The target was a DUF2513 domain-containing protein: MKLDYDLIRDLLIKTEEMTDGVSGYVFNNYCLSFKDVERIKLRYHLKYLYNIGFIESLSKCNSTNIERLVIIDITPAGREYLDNIRNISVWNKTKSIIYKFGSPVTVSMVSNIAASLVKHSLGLG

The starting design was an 84-residue helical minibinder: SPERERIKAAHAKVMDLIFDAFERGSDEGLDEKIRALAPEMTLKALESLRRLNEKNAEGSPLIAQAFKLAEVRVAEVKASGGNN

Predicted starting complex, target first:
């Protein structure tokens, strides 16, 4: 399944809003649905975020127990990514640049593009 | 921190019981199992579970039930003058 970077951003924003490092938040079909996203797509993206280390789980998860994911925090890596893409104007410009590449992009590339846009905006150069 | 890890461990045990009930499709015996865990939990852990219940209550009756028991336990501890 191709990554939906809008969904990734939305999940990270919700994670930051709903977690405090101890109390958890449960997406998926045992709990609140998220923005009418299909269950399979939601599960895929939550698994991805967990595997790349952007979200902290209450308990260790693997491919067989991702249904038991309880998110308790955003990680330092996830927070750095979110901070680069948090601003909606920066995010929209980042997406425009990504769509012009015509090739697969990574979260690292997305983060770097967004960080560059923020840096240039502050420098007014 | 050691306190944060204790709260997480207690919370993880409660969530495992909830997920077991989801997998069975039944809340039979869940209340008794959660009550058996409550003596191991600090007041801070119980209050953390209560806040989680407020965020998740509309999404799952089993999660809401588990966290309502945490509210009862918080009230019991405060009424006894304890501060875990």
């Amino acid at each position: 399944m191709k990554l939906d970077y809008d969904l990734i951003r939305d999940l990270l924003i919700k994670t930051e809003e709903m977690t405090d490092g101890v109390s958890g938040y449960v997406f998926n079909n045992y709990c609140l649905s998220f923005k009418d996203v299909e269950r399979i797509k939601l599960r895929y993206h939550l698994k991805y975020l967990y595997n790349i280390g952007f979200i902290e789980s209450l308990s260790k998860c693997n491919s067989t127990n991702i249904e038991r994911l309880v998110i308790i925090d955003i990680t330092p890596a996830g927070r750095e990514y979110l901070d680069n893409i948090r601003n909606i104007s920066v995010w929209n410009k980042t997406k425009s640049i990504i769509y012009k590449f015509g090739s697969p992009v990574t979260v690292s590339m997305v983060s770097n593009i967004a960080a560059s846009l923020v840096k240039h905006s502050l420098g007014l150069g | 921190s050691p306190e944060r890890e204790r709260i997480k461990a207690a919370h993880a045990k409660v969530m495992d019981l909830i997920f077991d009930a989801f997998e069975r499709g039944s809340d039979e015996g869940l209340d008794e199992k959660i009550r058996a865990l409550a003596p191991e939990m600090t007041l801070k852990a119980l209050e953390s579970l209560r806040r989680l219940n407020e965020k998740n209550a509309e999404g799952s009756p089993l999660i809401a039930q588990a966290f309502k028991l945490a509210e009862v336990r918080v009230a019991e501890v405060k009424a006894s003058g304890g501060n875990n």

The site comprised target strand residues E56 and I72 and neighbouring loops, which presented V22, S23, Y30, L58, R68 and V70. Binder helix 1 lay across this surface, pairing basic residues with target E56 at one end and acidic residues with target R68 at the other, while helix 3 met target M18, S23 and C31. All structures and binding effects described here were computed and await experimental confirmation. Each trial was compared with the reference, the best design up to that point.

## Trial 1: D16E and F22E

In binder helix 1, D16 formed a salt bridge with target R68 and F22 rested against target Y30. With D16E and F22E, predicted binding was sharply down. No reliable bound arrangement emerged, and the effects of the two changes could not be separated.

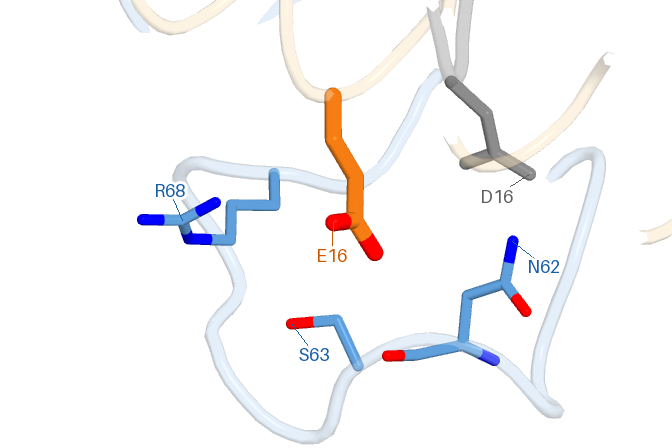
D16E near target N62, S63 and R68, with the old side chain gray, the new one orange and target residues blue. Dashes in these pictures mark polar contacts in a single prediction; the description keeps to bonds found in a majority of the models.

## Trial 2: R51K

Binder R51, in helix 3, only grazed target D20. The predicted outcome of R51K was essentially no change, and the starting design remained the reference. The lysine brushed target D20 and S23, suggesting that either positive side chain suited this peripheral position.

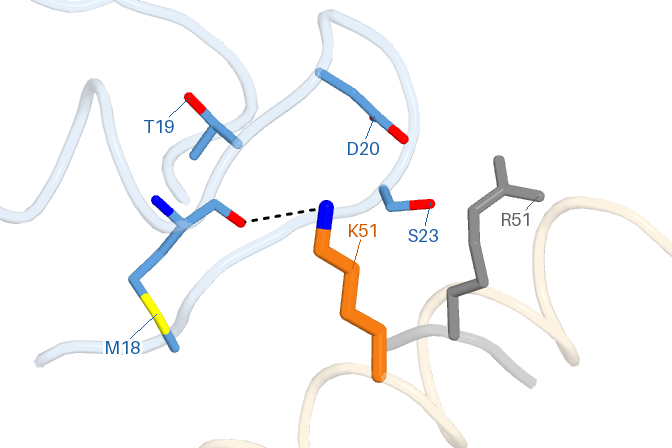
R51K beside target M18, T19, D20 and S23.

## Trial 3: S48A and N53F

In binder helix 3, S48 lightly touched target S23, while N53 had no stable contact. Together, S48A and N53F strengthened predicted binding, and both entered the reference. The binder shifted, and target S23 gained hydrogen bonds with the backbones of binder A48 and L52 and with binder K55. This reseating probably explained the gain, although neither change was tested alone.

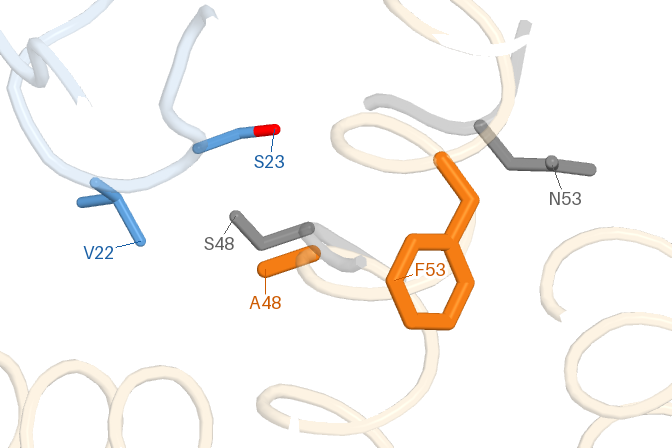
S48A and N53F with target V22 and S23.

## Trial 4: D16E and F19H

Binder D16 paired with target R68, and F19, one turn along, nestled among target N29, Y30, R68 and V70. After D16E and F19H, computed binding fell steeply. No dependable complex was obtained. The longer acid may have fitted poorly, or the smaller, more polar ring may have weakened packing.

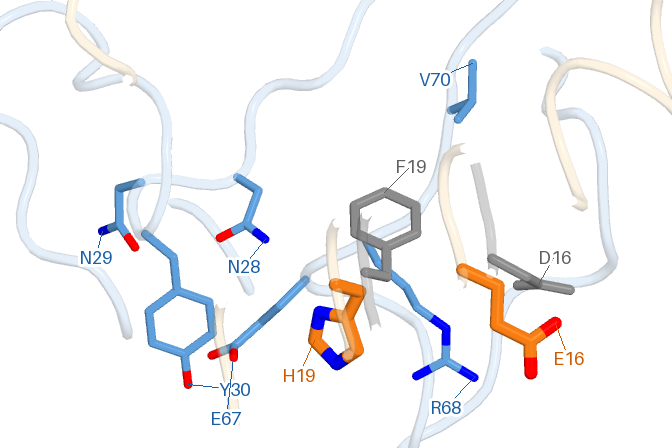
F19H and D16E near target N29, Y30, R68 and V70.

## Trial 5: A12K and D16K

In binder helix 1, A12 lay against target L58 and D16 paired with target R68. The modelled outcome of A12K and D16K was a loss. Binder K12 still met target L58, but K16 scarcely reached target R68, and hydrogen bonds from helix 3 to target S23 and G24 disappeared. Charge repulsion at position 16 and crowding at 12 were both plausible causes.

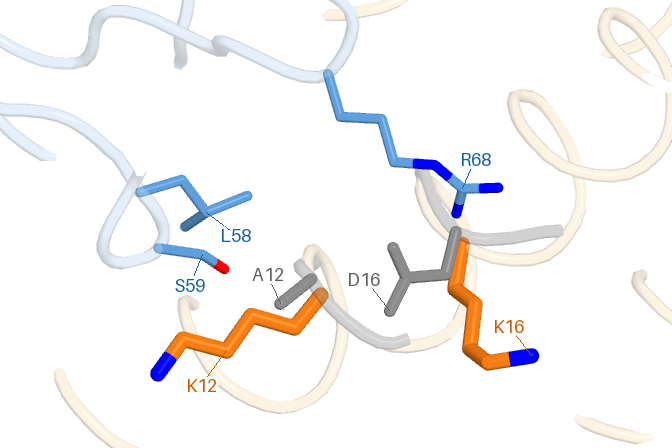
A12K and D16K with target L58, S59 and R68.

## Trial 6: M15W and F22S

Binder M15 covered target L58 and V70, while F22 contacted target N29 and Y30. M15W and F22S weakened predicted binding. The tryptophan met target V26 and V70, the serine retained only target Y30, and binder A48 and L52 lost their hydrogen bonds to target S23. The bulky indole may have unseated the binder, although its effect was not isolated.

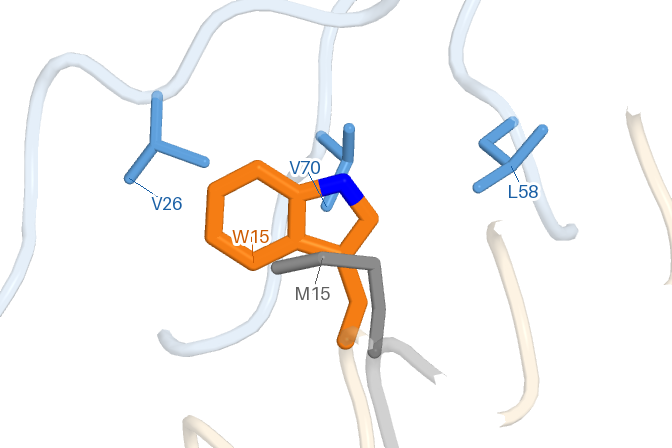
M15W among target V26, L58 and V70.

## Trial 7: N56L

Binder N56, in helix 3, hydrogen-bonded to the backbone of target G24 and V26 and leaned on target Y25 and V26. With N56L, predicted binding was down. Leucine kept only the packing against target V26, and neighbouring hydrogen bonds to target S23 also vanished. The amide apparently secured this loop in a way that a similarly sized hydrocarbon could not.

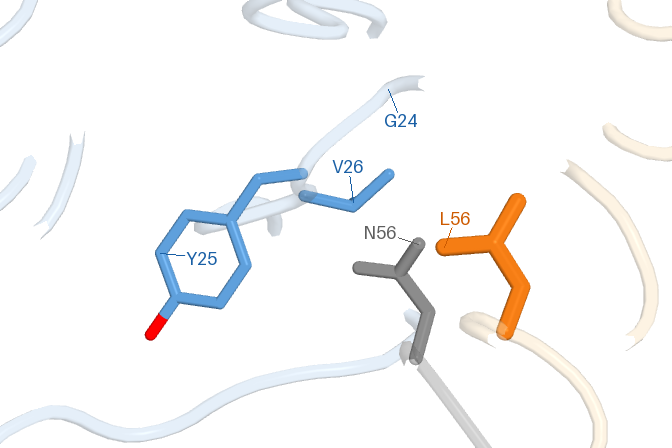
N56L beside target G24, Y25 and V26.

## Trial 8: A12Y and E23Q

Binder A12 touched target L58, while E23, further along helix 1, hydrogen-bonded to target Y30 and formed a salt bridge with target R68. The computed outcome of A12Y and E23Q was a large loss. The binder could not be placed with confidence, possibly because of added bulk, lost charge or both.

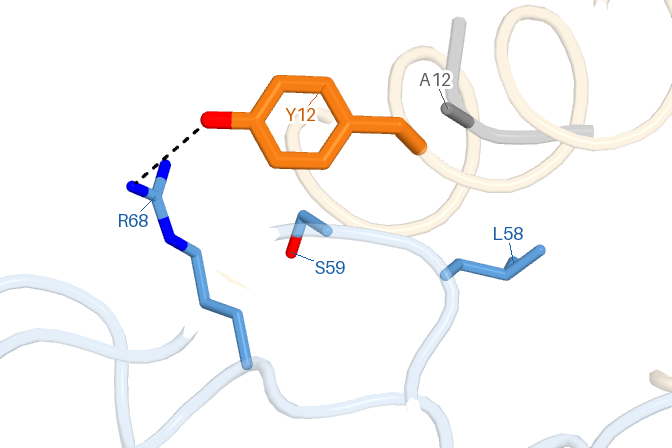
A12Y near target L58, S59 and R68.

## Trial 9: I7M and K8L

Early in binder helix 1, I7 grazed target V22, and K8 paired with target E56 while lying across target L58 and I72. I7M and K8L left predicted binding about as it was, and neither was retained. Both new side chains met target V22, and the leucine preserved the packing of the lysine. Extra nonpolar contact may have offset the lost salt bridge.

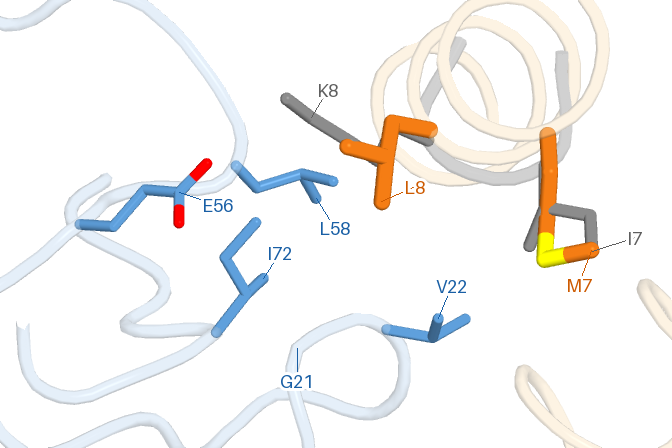
K8L and I7M with target V22, E56, L58 and I72.

## Trial 10: F19Q and E23F

Binder F19 and E23 both engaged target Y30 and R68. With F19Q and E23F, modelled binding dropped sharply. No credible arrangement was found, suggesting that a ring at position 23 could not make up for removing both the original ring and the acid.

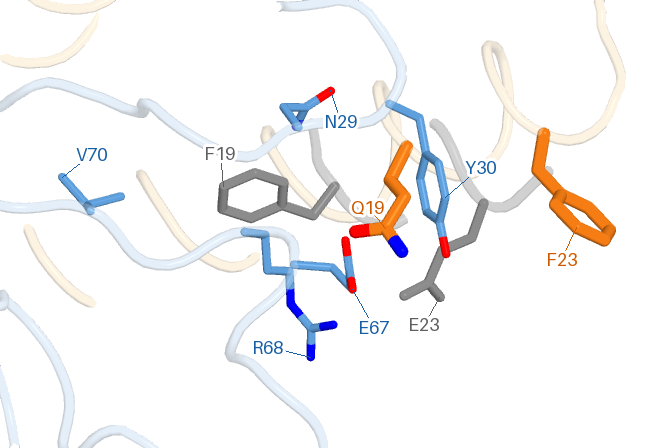
F19Q and E23F near target N29, Y30, R68 and V70.

## Trial 11: A12Y

A12Y, now made alone, replaced the binder methyl group facing target L58. Its predicted outcome was a loss. The tyrosine lay against target S59 instead, and binder E23 lost contact with target Y30. The ring was probably too large for the space that alanine had occupied.

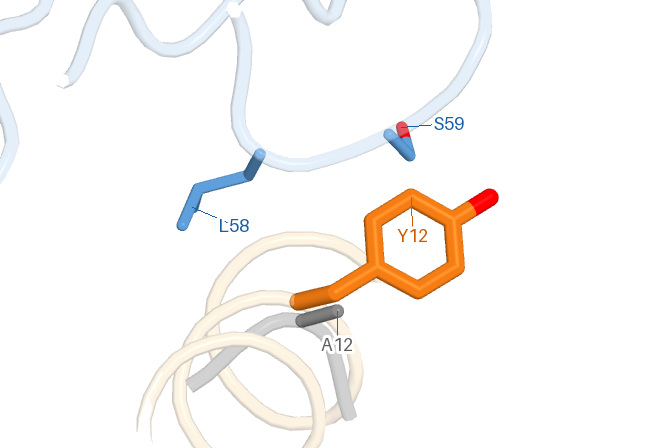
A12Y beside target L58 and S59.

## Trial 12: F19V

F19V removed the binder ring lodged among target N29, Y30, R68 and V70. This single change greatly weakened predicted binding and left no reliable complex. Hydrophobicity alone seemed insufficient, as the short, branched valine lacked the reach and flat face of phenylalanine.

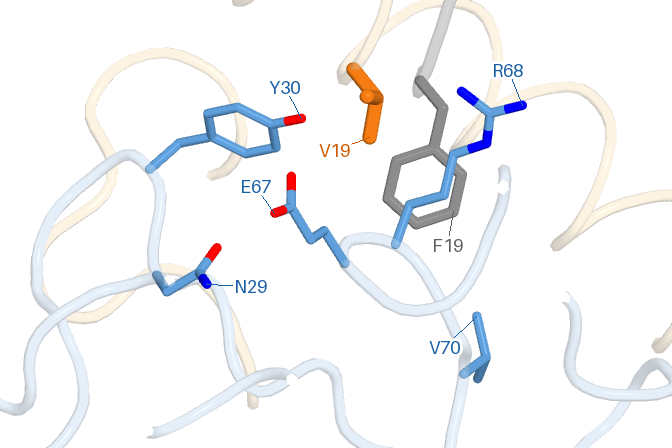
F19V among target N29, Y30, R68 and V70.

## Trial 13: F19E and R51H

Binder F19 occupied the patch around target Y30 and V70, and R51 by now formed a salt bridge with target D20. After F19E and R51H, predicted binding was far down. The binder had no well-defined placement. As with valine, losing the ring may have sufficed, even though the new acid might have been attracted to target R68.

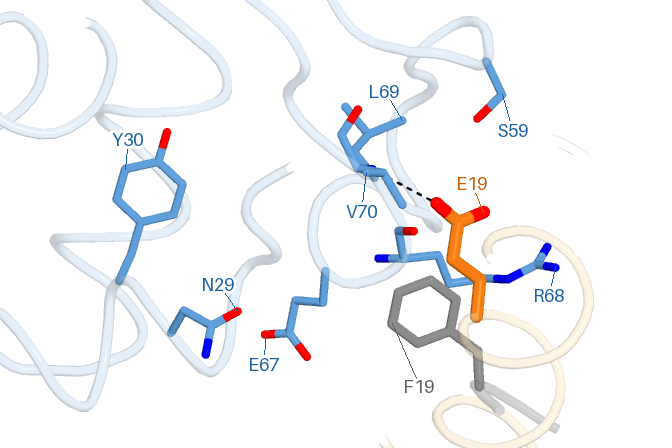
F19E near target Y30, E67, R68 and V70.

## Trial 14: A12V

A12V modestly enlarged the binder side chain resting on target L58. The computed outcome for engagement of the target was a loss. Valine kept that contact and some packing appeared elsewhere, but binder R4, K8 and L52 lost interactions with target E56, I72 and S23, respectively. Even a little extra bulk apparently disturbed the seating of the helix.

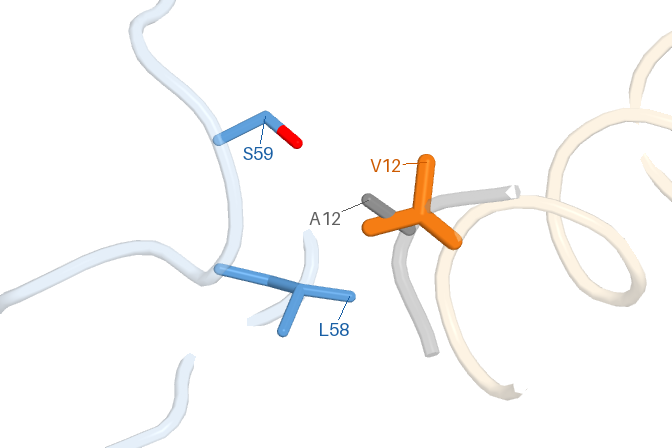
A12V beside target L58 and S59.

## Trial 15: H11N

Binder H11, in helix 1, also leaned on target L58. H11N left predicted binding roughly unchanged and was not adopted. Asparagine maintained the contact, suggesting that the ring was dispensable. Elsewhere, binder R4 and I63 gained packing while K55 loosened its hold on target S23.

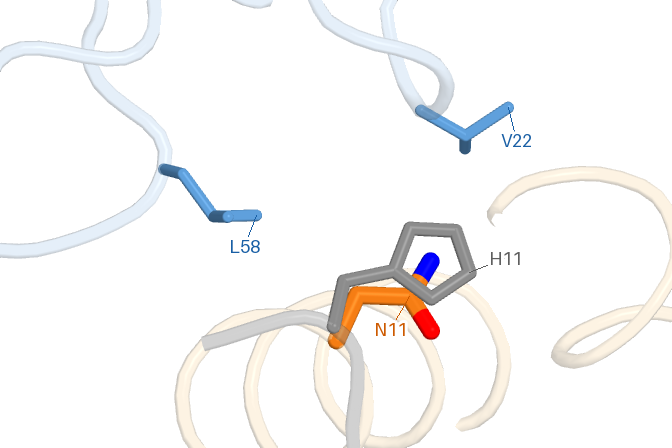
H11N with target V22 and L58.

## Trial 16: E23W

Binder E23 linked target Y30 and R68 through a hydrogen bond and a salt bridge. With E23W, modelled binding was steeply down. The tryptophan made neither interaction and settled against target E67, which pointed to a need for the carboxylate.

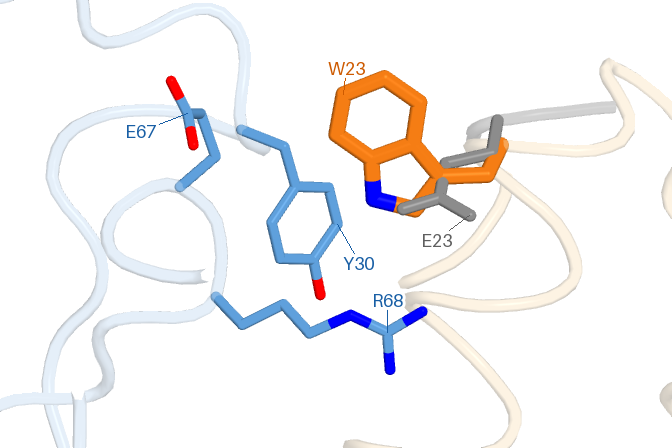
E23W near target Y30, E67 and R68.

## Trial 17: V72A

Binder V72, in helix 4, made no persistent contact with the target. The predicted outcome of V72A was an improvement, and it joined S48A and N53F in the reference. The alanine made no persistent contact either, so the interface offered no explanation.

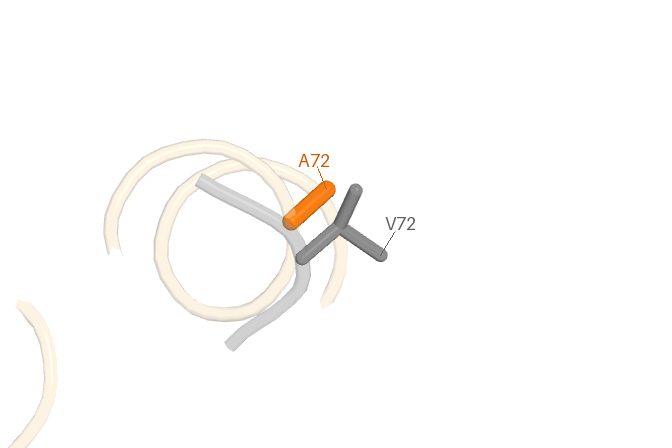
V72A, with no target residue near enough to be drawn.

## Trial 18: E23S and A48E

Binder E23 engaged target Y30 and R68, and the backbone of A48 hydrogen-bonded to target S23. E23S and A48E greatly weakened computed binding. The serine hardly reached target R68, and the new glutamate sat close to target D20. Lost attraction and added repulsion probably both contributed.

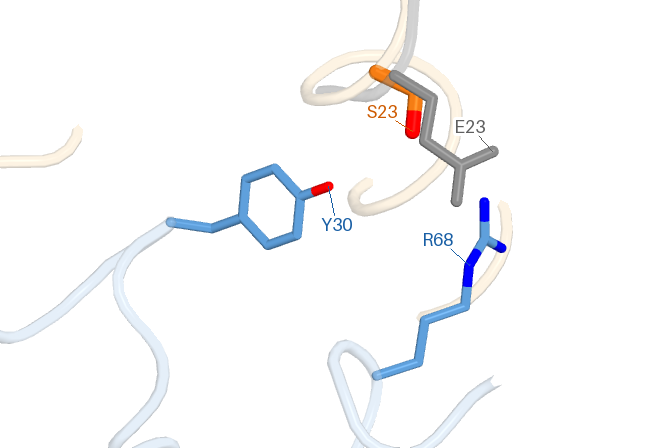
E23S beside target Y30 and R68.

## Trial 19: F22K and R35K

Binder F22 rested on target Y30, whereas R35, in helix 2, had no lasting target contact. With F22K and R35K, predicted binding was up, and both were kept. Binder K22 still lay against target Y30, presumably through its methylene groups, and K35 remained outside the interface. Binder E23 lost its contacts with target Y30 but kept its salt bridge. These contacts did not explain the gain or assign it to either change.

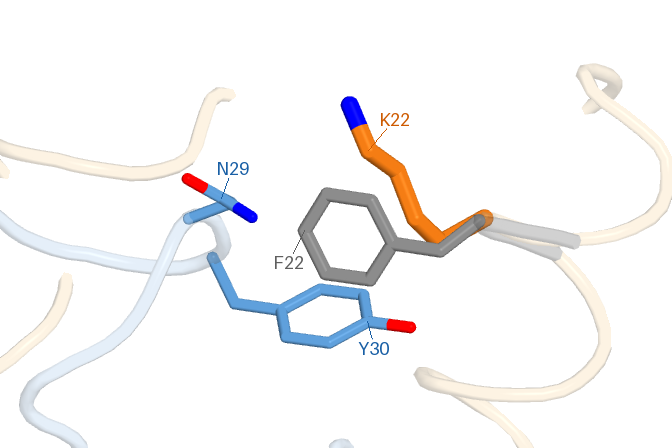
F22K beside target N29 and Y30.

## The resulting design

The best design carried S48A, N53F, V72A, F22K and R35K. Its interface was modelled with confidence, and it was predicted to bind far better than the starting design.

Its sequence was: SPERERIKAAHAKVMDLIFDAKERGSDEGLDEKIKALAPEMTLKALEALRRLFEKNAEGSPLIAQAFKLAEARVAEVKASGGNN

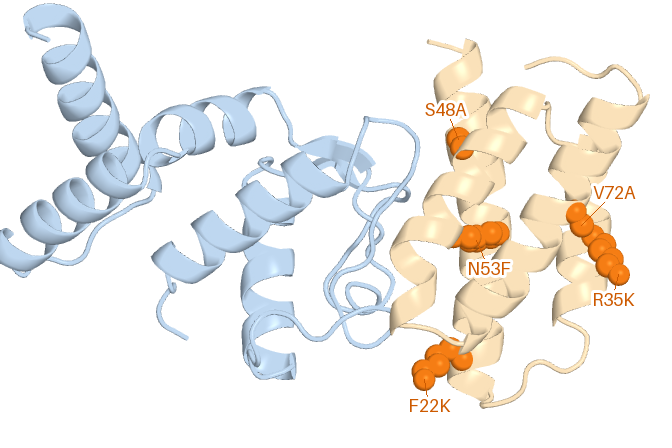
The final complex, with the target pale blue, the binder pale orange and side chains that differ from the start shown as orange spheres.

On binder helix 1, the predictions favoured a small residue at position 12 against target L58, phenylalanine at 19 among target Y30, R68 and V70, and an acid at 23 facing target R68. Binder M15 and D16 also appeared worth keeping, although they were altered only alongside other positions. On helix 3, the favoured arrangement combined hydrogen bonds from binder A48, L52 and K55 to target S23 with an amide at 56 bonded to the backbone of target G24 and V26.

Binder positions 7, 8, 11, 22 and 51 each tolerated at least one alternative. The predictions disfavoured enlarging position 12 or removing the phenyl ring at 19, the charge at 23 or the amide at 56. With less certainty, they also disfavoured placing like charges beside target R68 or target D20.